The target is a Chryseobacterium activator of HSP90 ATPase, possibly a single domain of it: MEPITIKITILEPLQKVWDYFYHPKHIMKWNFATPNWHCPKASIDFRVGGHFNYRMECRDKSYGYDFAGTIEEIREKEYVRTKLTDGRTVEVFFNELDPEMTEIVQIFEPEHKYSREMQRMAWYAILDRFHKHVENAK

The starting binder is a nanobody, numbered sequentially along its chain: EVQLQASGGGLVQAGGSLRLSCAASRSISDFDAMGWYRQAPGKQRELVASITDDGDTKYPDSVKGRFAISRDNAENTVYLQMNSLKPEDTAVYYCNTKRKMLFDFWGQGTQVTVSS

Predicted structure:
Amino acid sequence: MEPITIKITILEPLQKVWDYFYHPKHIMKWNFATPNWHCPKASIDFRVGGHFNYRMECRDKSYGYDFAGTIEEIREKEYVRTKLTDGRTVEVFFNELDPEMTEIVQIFEPEHKYSREMQRMAWYAILDRFHKHVENAK
Amino acid sequence: EVQLQASGGGLVQAGGSLRLSCAASRSISDFDAMGWYRQAPGKQRELVASITDDGDTKYPDSVKGRFAISRDNAENTVYLQMNSLKPEDTAVYYCNTKRKMLFDFWGQGTQVTVSS
């Protein structure tokens, strides 16, 4: 499946963006697309070969699942590649535009059974929630 | 995308039964879960039943034992069997789809009115 690329610019330093993207306590606050979902638990062994598991749940408890995978590559504050449990690849690039401005480029393999545009919109909504979370955190 | 249409509502006396249908415009096997919700005037929409693609079901205590959700993949339809209806069950009933890493989709509703 051809990958989907999304990107966002965040008015925060690279170090903070990197730390907030991979810290479980922050992940639980941003890793969902809409308010009727949440991420009540997150774990990540942040090393090559490490596993991650982000629990995704509807707030009304009607459905939940694990968003999980393995870290295949880390380039410190530059790039992370993961493989999801279904074999799809996700890449995240971190680009320092200046000392107070960071660009994230996320490239993911889509699921074939859903429209590409709907997947792009949902993954972007999560990335935008991250953007707002990191800029609003003190 | 998907279109969902709930139907089968109507007026029924307390203690009666109704069966609601939610017809989907595409295969319901494509969704990870589906749910039935209701909204009475002036109240928030609330879950009344959900079913996963594996057949696992969930119900809130207010309807447990009275409502049953089921699905028919061949007909692309999810059902809500409502028994022992009470005036408090009066609401517009909606169905939705749930998918991993995607937005939920909501259907148009059907009115259920339970008279005392």

The target site combines a helical face (Met118, Gln119, Ala122, Trp123), strand residues Tyr65 and Arg88, and loops around Trp37, Tyr63 and Tyr114. All structures and binding effects here are computed, not measured. Each trial modifies the parent sequence, the best design so far, and swaps are always in the binder.

Trial 1 swaps Ser50 to Thr and Asp104 to Thr. Ser50 hydrogen-bonds to the target's Ser62 backbone, and Asp104 to target Asn36 and Trp37. Set against the parent sequence, the variant is predicted to be far inferior. Neither threonine keeps these bonds, perhaps because branching crowds position 50 and position 104 loses its carboxylate.

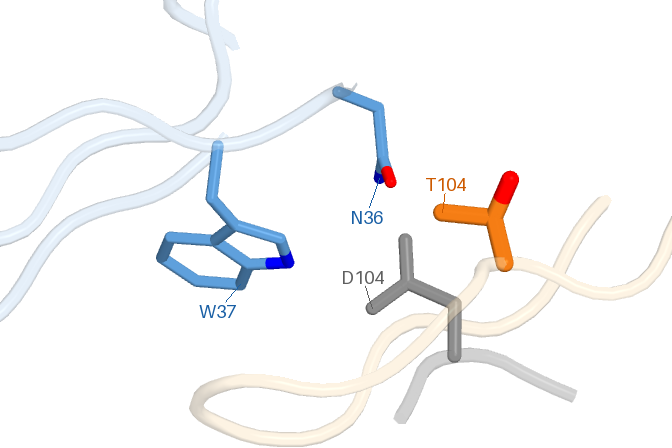
Asp104 to Thr near Asn36 and Trp37, with the old side chain gray, the new one orange and target residues blue. Only one of the repeated predictions is pictured each time, with dashes for its possible hydrogen bonds; the text follows the consensus of the predictions, so the two can differ.

Trial 2 swaps Asp30 to Thr and Asp32 to Arg in CDR1. Asp30 makes a backbone hydrogen bond to target Tyr114, and Asp32 rests against target Tyr63. Per the model, binding moves sharply downward. No reliable pose emerges; repulsion between Arg32 and target Lys113 may contribute.

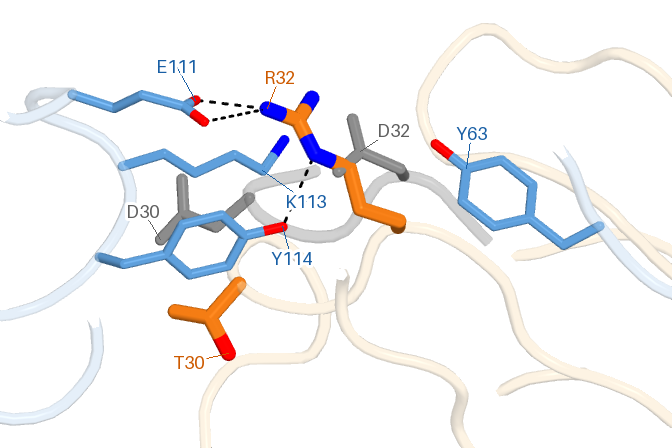
Asp32 to Arg and Asp30 to Thr, with target Tyr63, Lys113 and Tyr114.

Trial 3 swaps Arg99 to Val, Met101 to Phe and Leu102 to Asn in CDR3. Arg99 contacts target Tyr114; Met101, target Tyr65, Phe67, Trp123 and Ile126; and Leu102, target Tyr114, Met118 and Gln119. The prediction is that binding is down. Phe101 moves into Leu102's former place, while Asn102 turns toward target Ala33 and Trp37. Lost hydrogen bonds from Arg26, Asp30 and Ser50 may outweigh the new contacts.

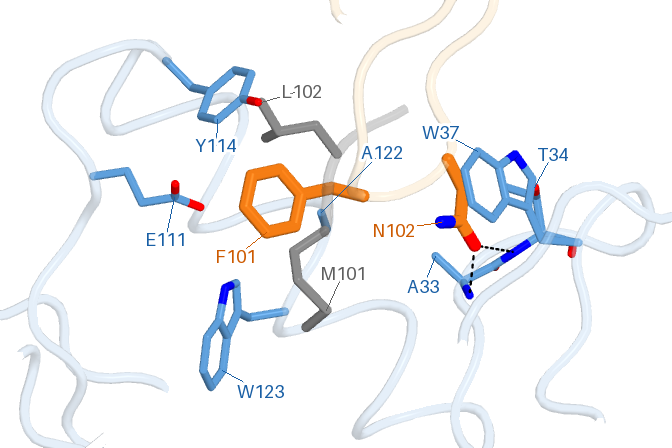
Met101 to Phe and Leu102 to Asn, with target Ala33, Trp37, Tyr114 and Trp123.

Trial 4 swaps Asp32 to Met, Lys58 to Glu and Asp104 to Ile. The originals respectively touch target Tyr63, graze target Lys61 and Ser62, and bond to target Asn36 and Trp37. Computed binding is much weaker. The pose is uncertain, though isoleucine's side chain cannot replace Asp104's hydrogen bonds.

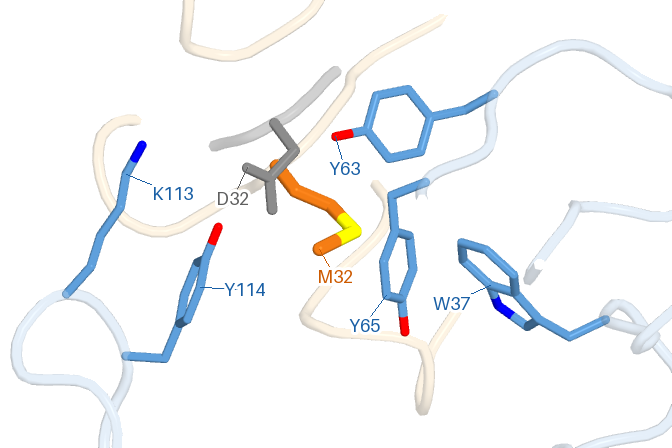
Asp32 to Met, with target Tyr63, Lys113 and Tyr114.

Trial 5 swaps Asp30 to Met, Lys58 to Leu and Phe103 to Met. Asp30 bonds to target Tyr114, Lys58 is peripheral, and Phe103 lies across target Ala33, Thr34, Met121, Ala122 and Ala125. These swaps are expected to weaken binding. Met103 retains only Thr34 and Met30 loses the Tyr114 bond; either loss could contribute.

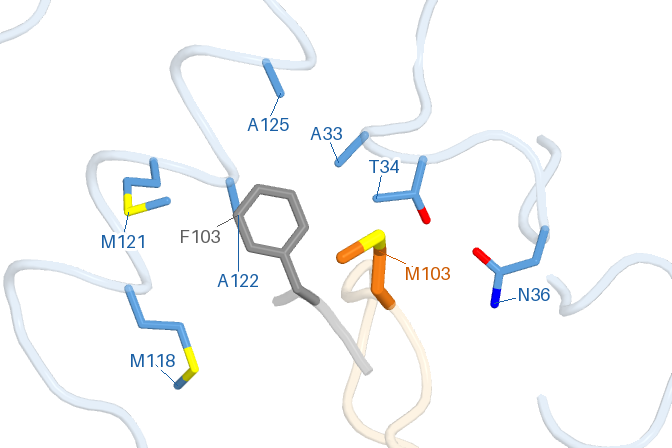
Phe103 to Met, with target Thr34, Met121 and Ala122.

Trial 6 swaps Asp32, beside target Tyr63, to Ser, and Met101, which reaches target Phe67, Trp123 and Ile126, to Phe. Predicted binding comes out much weaker. Without a dependable pose, contacts cannot explain the drop.

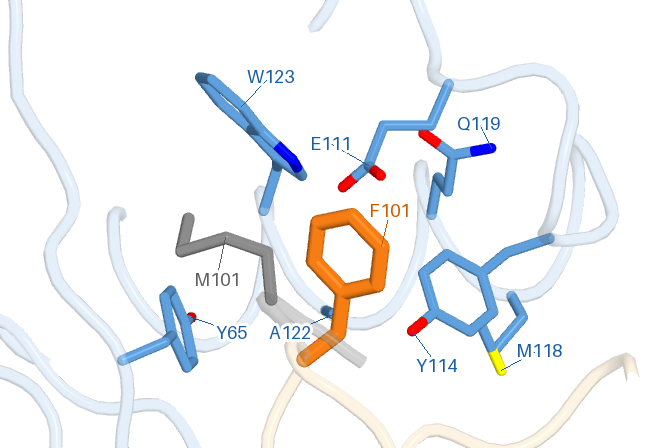
Met101 to Phe, with target Tyr65, Tyr114 and Trp123.

Trial 7 swaps Ala33 to Met, Lys58 to Gln and Phe105 to Trp. Binder Ala33 meets target Tyr63, Lys58 skims target Lys61 and Ser62, and Phe105 contacts target Met118. The variant is modelled as far inferior to the parent sequence. Its placement is unresolved, but the larger side chains may not fit.

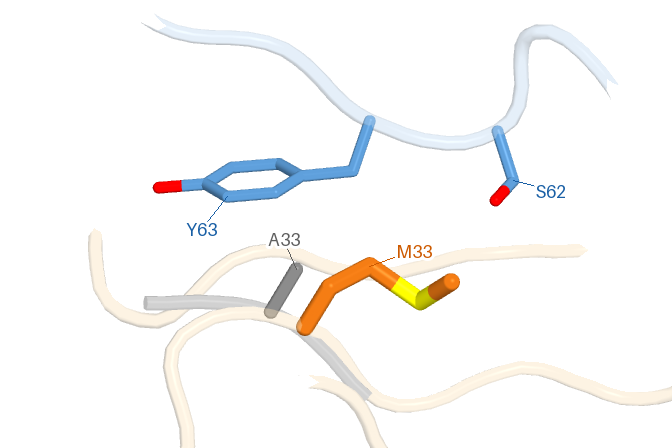
Ala33 to Met, with target Ser62 and Tyr63.

Trial 8 swaps Arg99, against target Tyr114, to Asn, and Phe103, between target Thr34 and the helix, to Leu. Modelled binding falls steeply. Asn99 still contacts Tyr114, but Leu103 only brushes target Met118, suggesting that it fits the phenylalanine's site poorly.

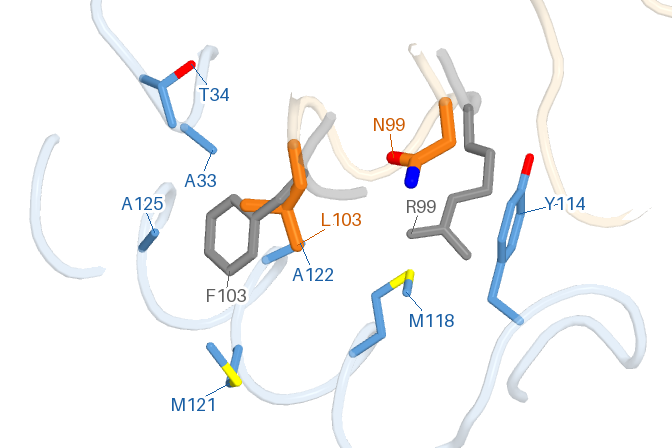
Phe103 to Leu and Arg99 to Asn, with target Thr34, Tyr114 and Met118.

Trial 9 swaps Asp30 to Asn and Lys98 to Arg. Asp30 bonds to target Tyr114, while Lys98 bonds to target Ser62 and contacts target Cys58 and Tyr63. The computed call is that binding is far down. No credible pose forms; arginine's broader tip may fit this loop poorly.

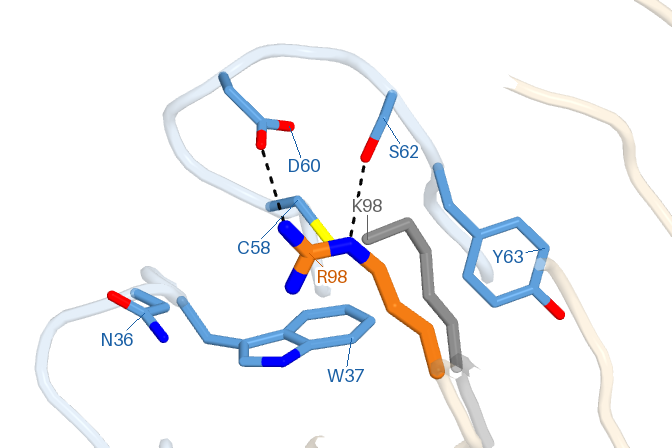
Lys98 to Arg, with target Cys58, Ser62 and Tyr63.

Trial 10 swaps Arg99 to Asn, Phe103 to Val and Phe105 to Gln. The originals contact target Tyr114, the surface around target Thr34 and Ala122, and target Met118, respectively. Computed binding is tighter, and all three swaps enter the parent sequence. Asn99 hydrogen-bonds to Tyr114, Val103 sits against Thr34 and Ala122, and Gln105 keeps Met118. Asn99 makes no such bond in trial 8, so its contribution probably depends on its neighbors.

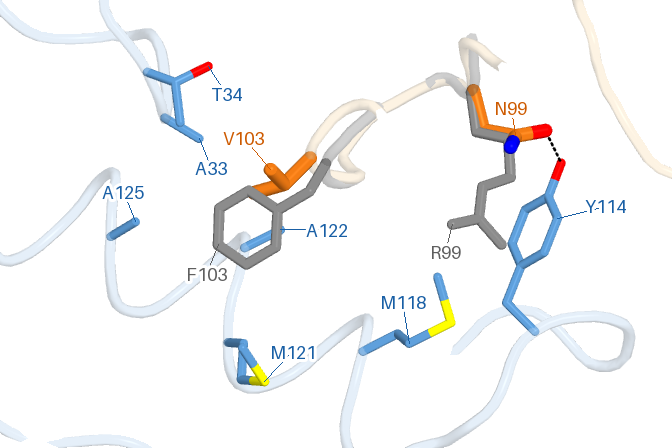
Phe103 to Val and Arg99 to Asn, with target Thr34, Tyr114 and Ala122.

Trial 11 swaps Leu102 to Met, Val103 to Phe and Gln105 to Phe. Leu102 contacts target Tyr114, Met118 and Gln119; Val103, target Thr34 and Ala122; and Gln105, target Met118. Binding is expected to stay about the same, so the parent sequence stands. Met102 relocates among target Phe32, Trp37, Met56 and Tyr65, and the phenylalanines regain much of their earlier packing. These gains may offset the loss of Asn99's hydrogen bond.

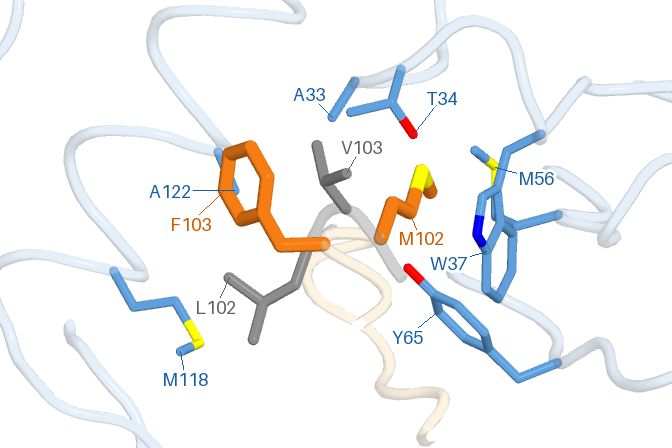
Leu102 to Met and Val103 to Phe, with the old binder laid onto the new pose near target Trp37, Met56 and Ala122.

Trial 12 swaps Asp30 to Asn, Asn99 to Lys and Asp104 to Ser. Asp30 now only grazes the target, while Asn99 bonds to target Tyr114 and Asp104 to target Asn36 and Trp37. Predicted binding comes out far weaker. Lys99 touches Tyr114 without bonding and Ser104 has no stable contact, so lost hydrogen bonds are a likely cause.

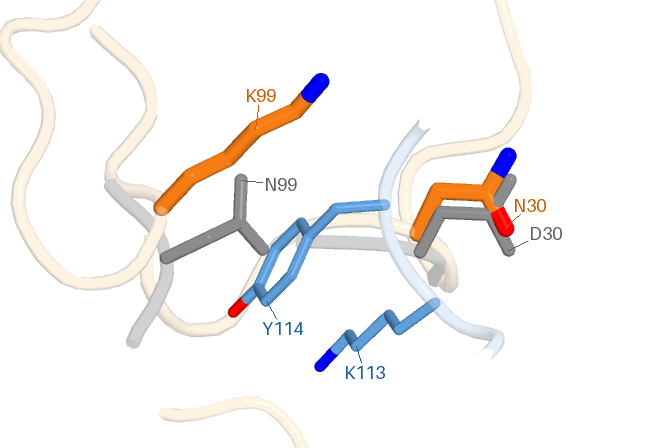
Asn99 to Lys and Asp30 to Asn, with target Lys113 and Tyr114.

Trial 13 swaps peripheral Asp30 to Ser, Ser50 to Asp and Asn99 to Arg. Ser50 bonds to the target's Ser62 backbone and Asn99 to target Tyr114. Against the parent sequence, predicted binding is far inferior. Both bonds disappear, and Arg99's added contact with target Met118 apparently cannot compensate.

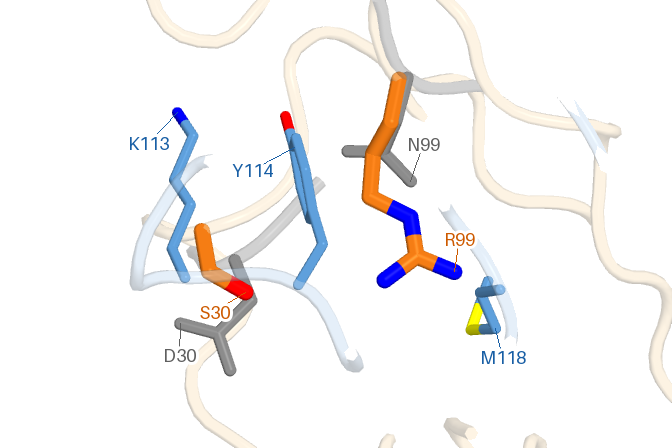
Asn99 to Arg and Asp30 to Ser, with target Lys113, Tyr114 and Met118.

Trial 14 swaps Met101 to Phe and Leu102 to Gly. Met101 contacts target Tyr65, Phe67, Trp123 and Ile126, and Leu102 contacts target Tyr114, Met118 and Gln119. Per the model, binding moves upward, and both swaps are carried forward. The pose shifts: Phe101 covers target Tyr114, Met118, Gln119 and Ala122, and Asp32 pairs with target Lys113 and bonds to Tyr114. Phe101 also appears in unfavorable trials 3 and 6, so it may need this context, including glycine's flexibility.

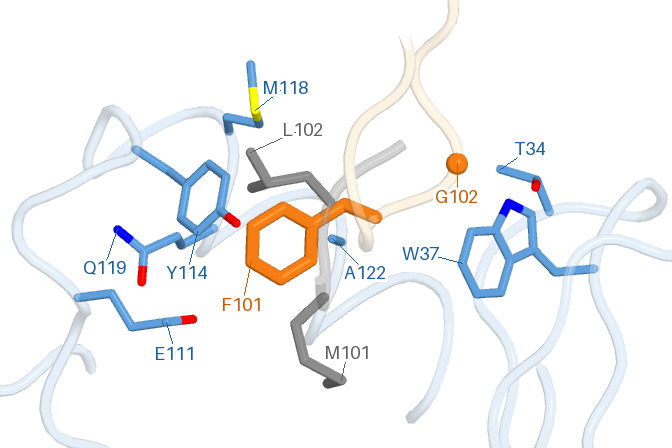
Met101 to Phe and Leu102 to Gly, with target Tyr114, Met118, Gln119 and Ala122.

Trial 15 swaps Ser50 to Thr, Lys100 to Asp and Gly102 to Asn. Ser50 bonds to target Ser62, and Gly102 skirts target Trp37. Lys100 contacts target Tyr65 and Tyr114 and forms a salt bridge with target Glu111, despite nearby target Arg88. Predicted binding is down. Asp100 bonds to target Tyr63 and Asn102 to target Ala33, Thr34 and Tyr65, but losing the salt bridge and Ser50's bond may cost more.

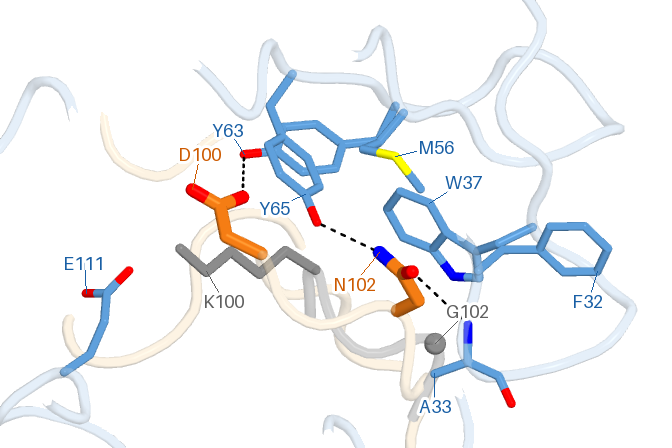
Lys100 to Asp and Gly102 to Asn, with target Ala33, Tyr63, Tyr65 and Glu111.

Trial 16 swaps Ser29, which grazes target Lys113, to Leu, and Phe101, against target Tyr114 and the helix, to Trp. Computed binding is much weaker. Leu29 stays peripheral, while Trp101 trades target Met118 for Trp123. The indole may be too bulky, although these modest changes hardly explain so large a drop.

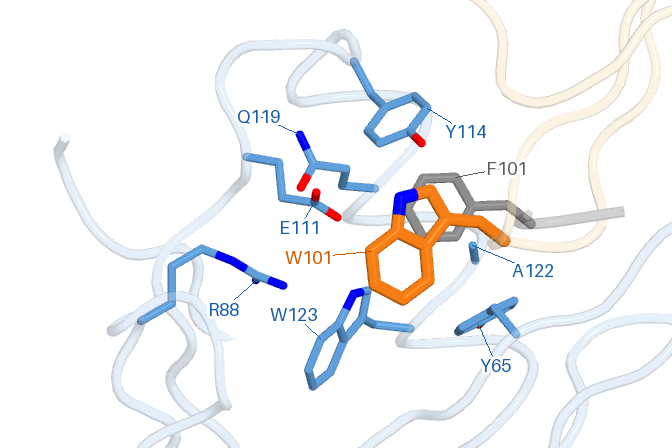
Phe101 to Trp, with target Tyr114, Ala122 and Trp123.

Trial 17 swaps Thr52, against target Tyr63, to Leu, and Phe101, against target Tyr114, Met118, Gln119 and Ala122, to Leu. Binding is expected to be essentially unchanged, and neither swap is kept. Both leucines preserve these contacts, suggesting that position 101 does not require a ring.

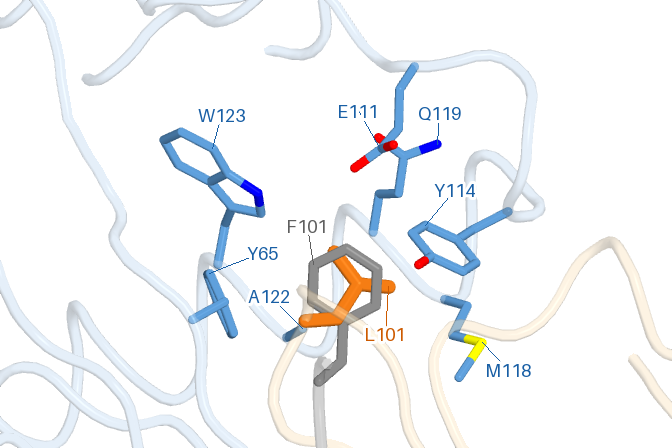
Phe101 to Leu, with target Tyr114, Met118, Gln119 and Ala122.

Trial 18 swaps Lys100 to Arg and Phe101 to Leu. Lys100 contacts target Tyr65, Glu111 and Tyr114, and Phe101 lies against Tyr114 and the helix. Predicted binding comes out about equal, leaving the parent sequence in place. Leu101 again preserves the packing. Arg100 loses the Glu111 salt bridge but bonds to target Tyr114 and Asp66, plausibly an even exchange.

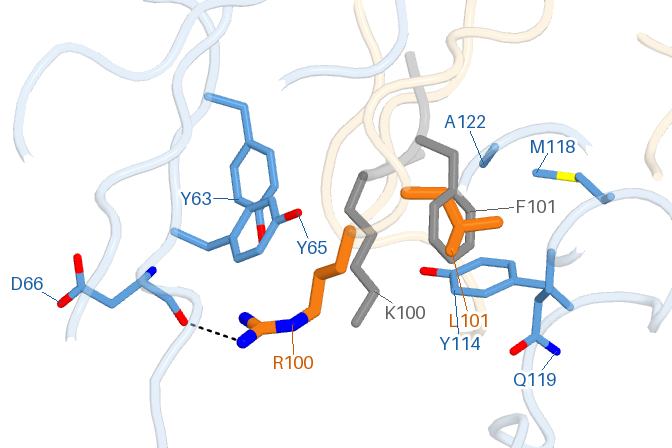
Phe101 to Leu and Lys100 to Arg, with target Tyr65, Asp66 and Tyr114.

The best design is that of trial 14, carrying Asn99, Phe101, Gly102, Val103 and Gln105. It has a confidently modelled interface and is predicted to bind far better than the start: EVQLQASGGGLVQAGGSLRLSCAASRSISDFDAMGWYRQAPGKQRELVASITDDGDTKYPDSVKGRFAISRDNAENTVYLQMNSLKPEDTAVYYCNTKNKFGVDQWGQGTQVTVSS

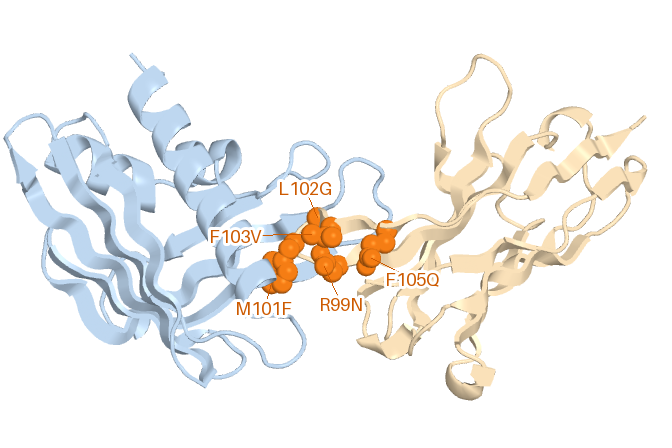
The final complex, target pale blue and binder pale orange, with side chains that differ from the start as orange spheres.

The predictions favor a medium-sized hydrophobic side chain, Phe or Leu, at binder position 101 against target Tyr114 and the helix, with Gly beside it at 102. Position 100 suits Lys or Arg along target Tyr65, and Asn99 can hydrogen-bond to Tyr114. Position 103 accepts Val or Phe near target Thr34 and Ala122. The target's Ser62 and Tyr63 loop is held by binder Ser50, Lys98 and a small Ala33, while Asp32 and Asp53 complement target Lys113.

The predictions disfavor replacing Asp32, Ser50 or Asp104, enlarging Ala33 or Lys98, and introducing Asp100, Trp101, or Leu or Met at 103. Every trial combines swaps, so these preferences remain inferences. An added contact is not enough on its own: the salt bridge from Asp32 to target Lys113 also appears in several variants predicted to bind more weakly.